Replacements in a minibinder against a Pseudomonas MarR family regulator

The target is a winged helix-turn-helix transcriptional regulator of the MarR family, from Pseudomonas, or possibly one domain of it. The site spans helices, strands and loops, and mixes nonpolar with charged side chains. All structures and outcomes here are computed predictions, not measurements.

Target sequence: MFDLQNIGTQQTAMEAFFFGYQAFTAKADEMLARRGLSRVHHRILFFIGKYPGLSMKQLLGYLGVSKQALNTPLRQLLEMDLVESLAAEDDKRKRLLGLTREGAKLELALRREQAKLLQRAFGEAGEAAVEGWLRVNQALGRAHQAATVQE

Starting binder, 90 residues: QSLRSIYREMARLSSGYPTPAGIALKRLGFLVQSVAEADDDDISDLADEALFFLDRFRYIIAEHGDDPEFGPRARSLLRSARRLLRRARQ

The binder meets the site mainly through helices 2 and 3 and the loop before helix 2. Each trial makes replacements in the working design, the best so far, and is compared with it.

Trial 1. E49V replaces a helix 3 glutamate that packs against target Leu108 and forms a salt bridge with target Arg111. Predicted binding is much weaker. No reliable pose emerges, so the new contacts are unknown. Losing the charge pair may matter in this background, as may valine's poor fit to helices.

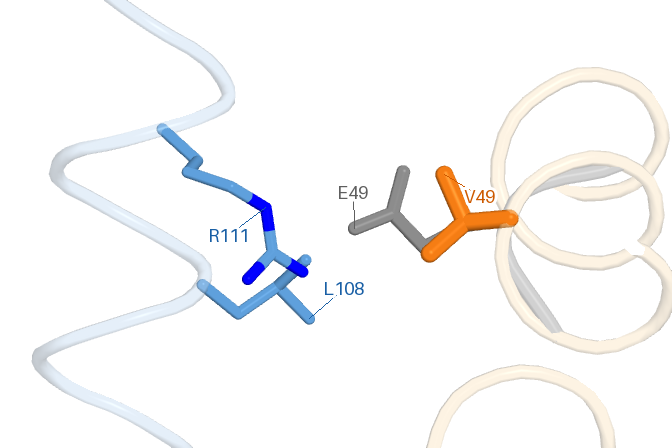
E49V, laid onto the earlier pose, with the old side chain gray, the new one orange and target Leu108 and Arg111 blue. Throughout, dashed lines are the polar contacts of just the one model drawn; the discussion ignores those that don't recur across predictions.

Trial 2. F30L changes a helix 2 phenylalanine that lies against target Thr100, Arg101 and Ala104. The variant underperforms in silico by a wide margin and cannot be placed with confidence. Leucine is also hydrophobic, but probably cannot cover the surface that the flat ring does.

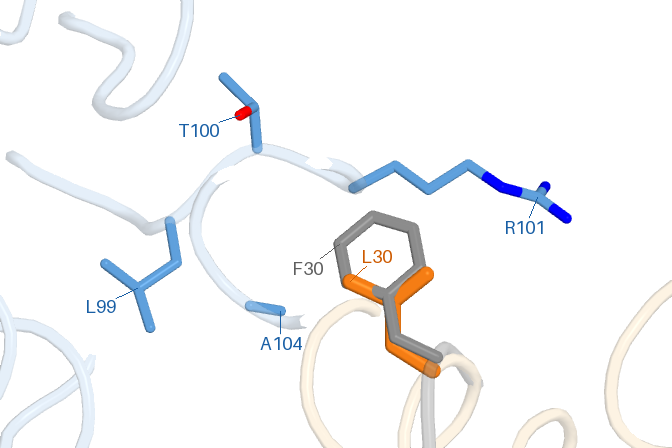
F30L with target Leu99, Thr100, Arg101 and Ala104.

Trial 3. D42E lengthens a helix 3 aspartate that pairs with target Arg112. Predicted binding is essentially unchanged, and Asp42 stays. Glutamate keeps the salt bridge and adds packing against the same arginine, suggesting that either acid can reach it.

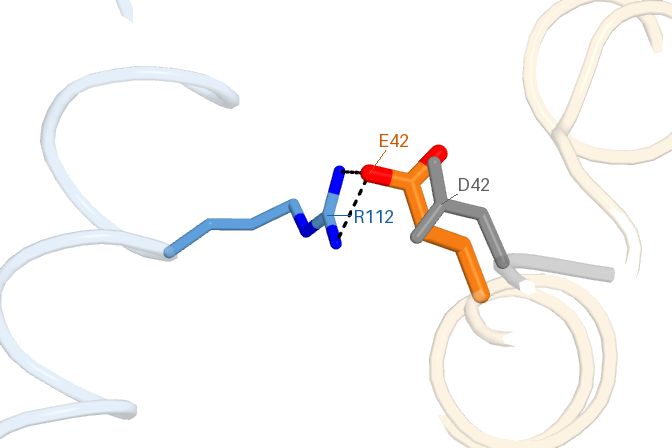
D42E with target Arg112.

Trial 4. R27T replaces a helix 2 arginine that packs against target Leu99 and pairs with target Glu107, but also sits near the positive target Arg111. The variant greatly outperforms the starting binder in silico and becomes the working design. Thr27 gives up those contacts and rests against target Pro52. Relief from charge repulsion and crowding plausibly outweighs the lost salt bridge.

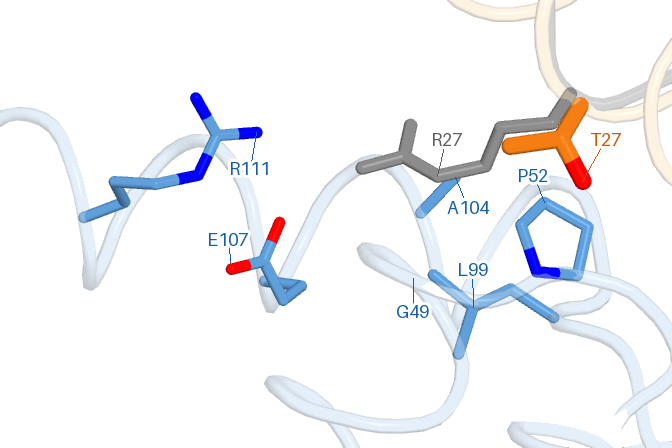
R27T with target Gly49, Pro52, Leu99, Ala104, Glu107 and Arg111.

Trial 5. I60V shortens a helix 3 isoleucine that only grazes target Pro52. The two designs perform about equally in silico, so Ile60 remains. Valine has no persistent target contact, and the marginal one it loses apparently contributes little.

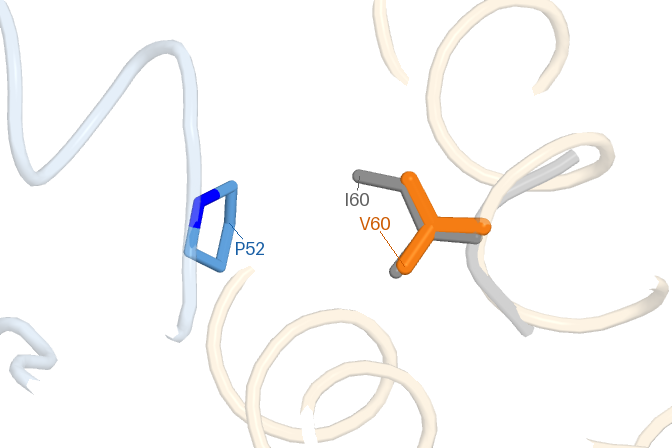
I60V with target Pro52.

Trial 6. E37Y puts an aromatic ring in place of the helix 2 glutamate that forms a salt bridge with target Arg101. Predicted binding is far weaker. Tyr37 finds no stable partner, and binder Arg56 loses its hydrogen bond to the backbone of target Lys50. The missing charge pair is the likely cause.

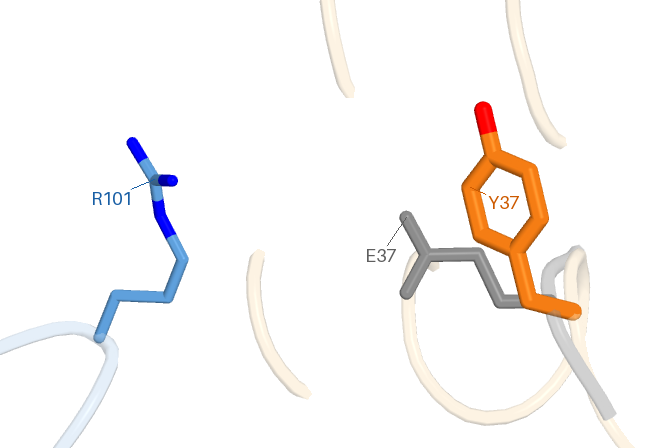
E37Y with target Arg101.

Trial 7. E49T changes the helix 3 glutamate, whose contact is now the salt bridge to target Arg111. Predicted binding is stronger, and the replacement is carried forward. Thr49 packs against target Leu108, and binder Asp45 gains a salt bridge to target Arg112. Binder Pro20 loses its packing on target Leu96, and binder Arg56 its hydrogen bond to target Lys50.

The contrast with the similarly shaped valine may reflect threonine's hydroxyl group, but the backgrounds also differ. With binder Arg27 gone, an acid may no longer be needed to offset positive charge near target Arg111.

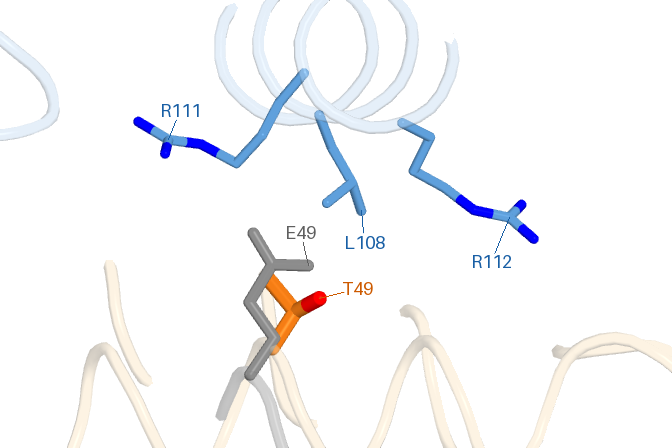
E49T with target Leu108, Arg111 and Arg112.

Trial 8. F30N and Q33K alter helix 2 together. Binder Phe30 covers target Thr100, Arg101 and Ala104, with a backbone hydrogen bond to Arg101, and binder Gln33 packs against that arginine. The pair underperforms heavily in silico. Asn30 only brushes Arg101, Lys33 has no lasting contact, and the binder shifts. Binder Thr27 and Leu31 gain contacts, but the Glu37 salt bridge and the loop's hold on target Glu89 disappear. Ring loss and a positive charge near Arg101 could both contribute.

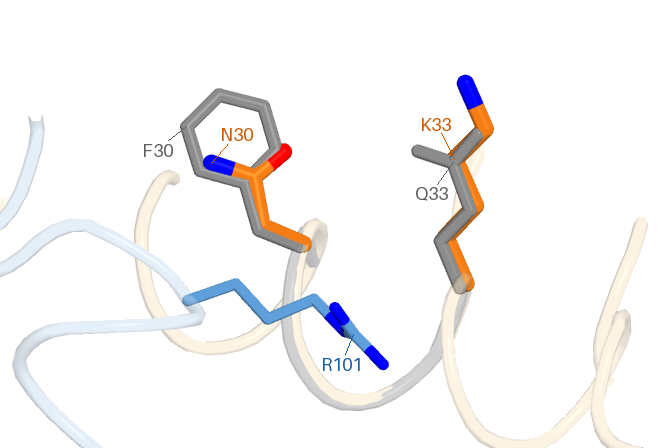
F30N and Q33K with target Arg101, the old binder laid onto the new pose.

Trial 9. L31Y enlarges a helix 2 leucine in slight contact with target Leu108. Predicted binding stays about level, and Leu31 is retained. Tyrosine packs against Leu108 and hydrogen-bonds to target Glu107. These added contacts do not explain the lack of a gain.

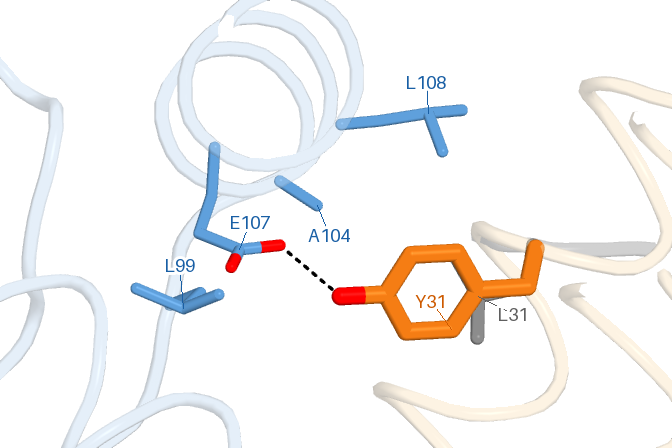
L31Y with target Leu99, Ala104, Glu107 and Leu108.

Trial 10. E37D shortens the acid paired with target Arg101, while F53W enlarges a helix 3 ring resting on target Arg111. Together they underperform the working design in silico. Asp37 makes no steady contact. Trp53 lies against target Gly49, Leu99, Ala104 and Glu107, hydrogen-bonding to the Ala104 backbone. The pose moves, forming some contacts but pulling the binder's loop off target Glu89 and binder Ile23 off target Pro52. Aspartate may be too short, or tryptophan too bulky; the trial cannot separate them.

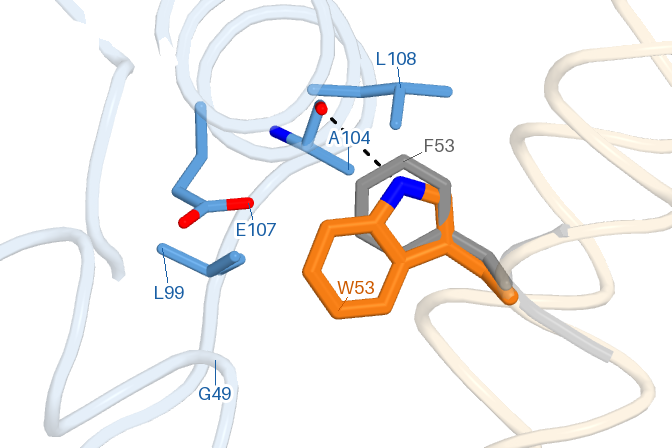
F53W with target Gly49, Leu99, Ala104, Glu107 and Leu108, the old binder laid onto the new pose.

Trial 11. F30H and Q33E replace the ring over target Thr100, Arg101 and Ala104 and the glutamine against Arg101. Predicted binding is weaker. His30 touches the same residues but lacks the backbone hydrogen bond, and Glu33 forms a salt bridge with Arg101. Binder Pro20 leaves target Gly53, and binder Asp45 loses target Arg112. A smaller, more polar ring may pack less well, although neither replacement is tested alone.

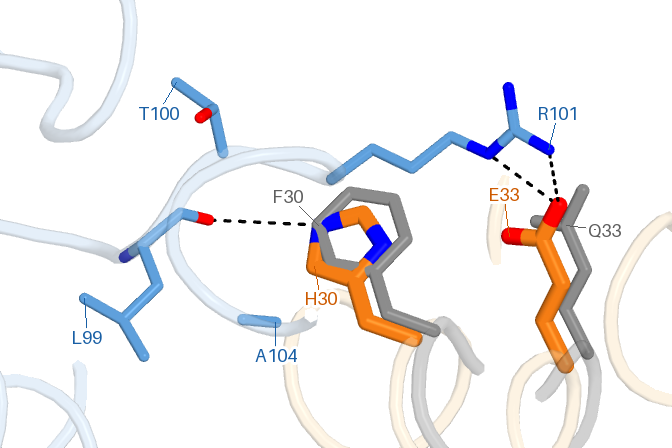
F30H and Q33E with target Leu99, Thr100, Arg101 and Ala104.

Trial 12. P18R and T19N change adjacent loop residues. Both pack against target Glu89, and binder Pro18 also forms a backbone-to-backbone hydrogen bond with it. This variant outperforms the working design in silico and takes its place. Arg18 keeps those contacts and adds hydrogen bonds to Glu89 and the backbone of target Ala87. Asn19 only skims target Glu89 and Leu96, while binder Gln33 gains a hydrogen bond to target Arg101. Unlike proline, arginine offers hydrogen bond donors, which may secure the loop, but the gain belongs to the pair.

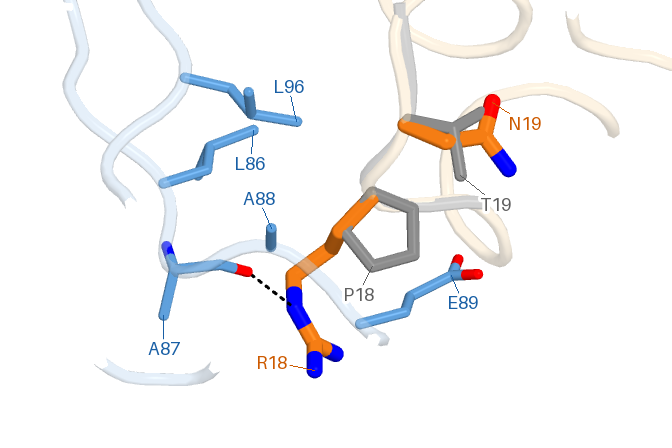
P18R and T19N with target Leu86, Ala87, Ala88, Glu89 and Leu96.

Trial 13. Y17F removes the hydroxyl from a loop tyrosine that grazes target Glu89, and E37Q neutralizes the partner of target Arg101. Predicted binding is much weaker. Phe17 still grazes Glu89, while Gln37 offers Arg101 a hydrogen bond in place of a salt bridge. Given trial 6, the lost charge is the likelier cause, though Y17F may contribute.

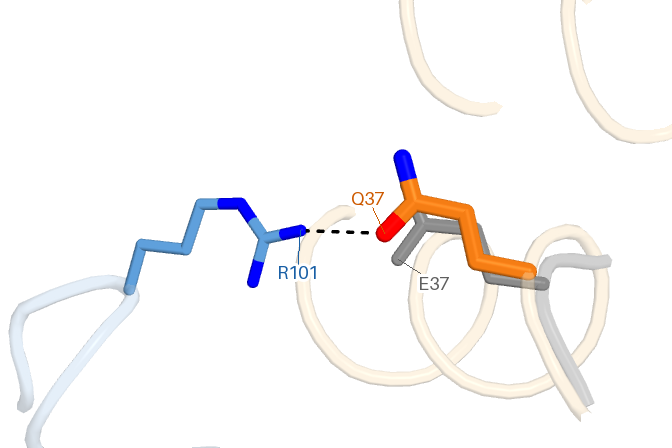
E37Q with target Arg101.

Trial 14. F30L again removes the ring over target Thr100, Arg101 and Ala104, now with F57H, which changes a helix 3 ring packed against target Pro52. The combination underperforms markedly in silico. Leu30 reaches only Arg101, while His57 touches target Lys50 and Pro52. Binder Gln33 loses its hydrogen bond, and binder Asp42 separates from target Arg112. As F30L alone was damaging in trial 2, it may account for much of this loss.

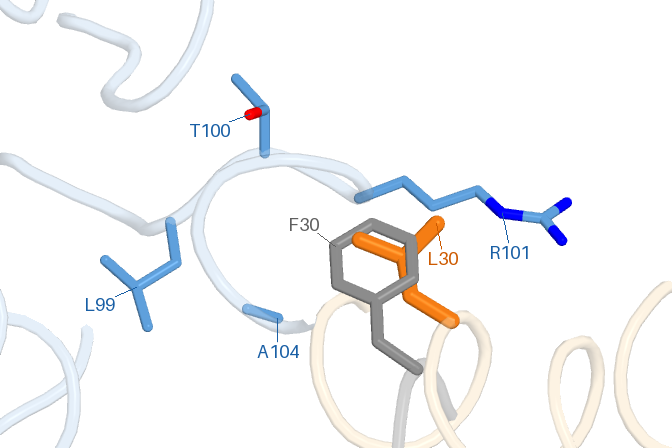
F30L with target Leu99, Thr100, Arg101 and Ala104.

Trial 15. T27W places a large ring on helix 2, where threonine now only lightly touches target Pro52. The variant has far weaker predicted binding. The pose shifts, Trp27 finds no consistent contact, and binder Gln33 detaches from target Arg101. As with arginine, a large side chain here probably keeps the helix from seating well.

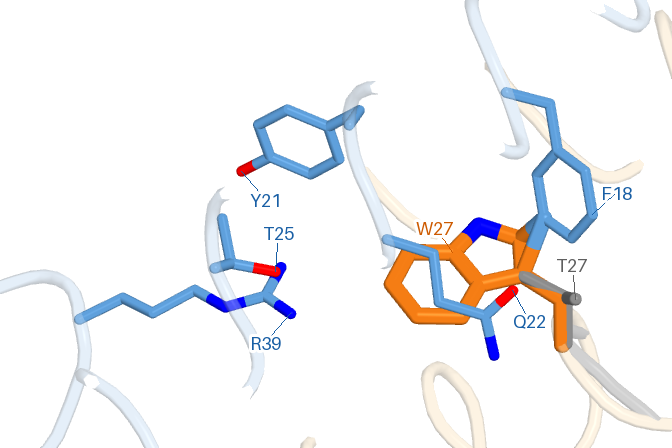
T27W with target Phe18, Tyr21, Gln22, Thr25 and Arg39, the old binder laid onto the new pose.

The best design is that of trial 12, carrying P18R, T19N, R27T and E49T. It far outperforms the starting binder in silico, and its interface is predicted with confidence.

Final sequence: QSLRSIYREMARLSSGYRNPAGIALKTLGFLVQSVAEADDDDISDLADTALFFLDRFRYIIAEHGDDPEFGPRARSLLRSARRLLRRARQ

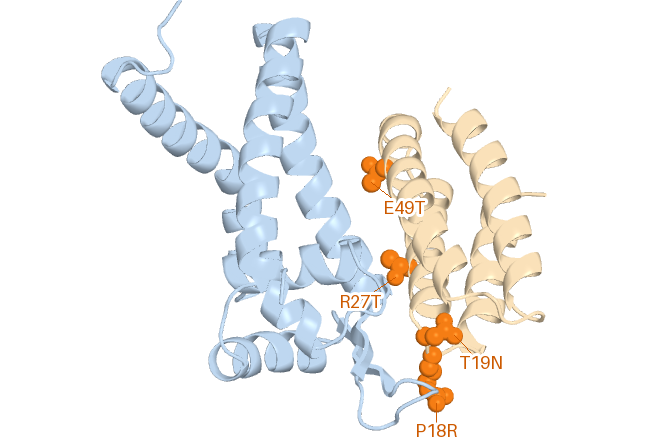
The final complex, with the target pale blue, the binder pale orange and side chains that differ from the start as orange spheres.

Against this target, the predictions favor a binder that surrounds target Arg101 with phenylalanine at position 30, glutamate at 37 and the retained glutamine at 33. They favor small, neutral threonines at binder positions 27 and 49, though neither makes substantial contact in the final model. Either acid at 42 suits target Arg112, and the Arg18 and Asn19 pair suits the target's surface around Ala87 and Glu89.

Nonpolar packing completes the modelled interface: binder Ile23, Ala24 and Phe57 meet target Pro52, and binder Phe53 meets target Arg111. Binder Lys26 pairs with target Glu84. Of these binder positions, 23, 24 and 26 are untested, and 53 and 57 change only in pairs. Positions 31 and 60 tolerate the replacements tried.

The predictions disfavor bulk at binder position 27, smaller or more polar residues at 30, and loss of the long acid at 37. Valine at 49 is also disfavored, at least alongside Arg27. Added contacts alone do not ensure stronger predicted binding, particularly when the binder shifts to make them.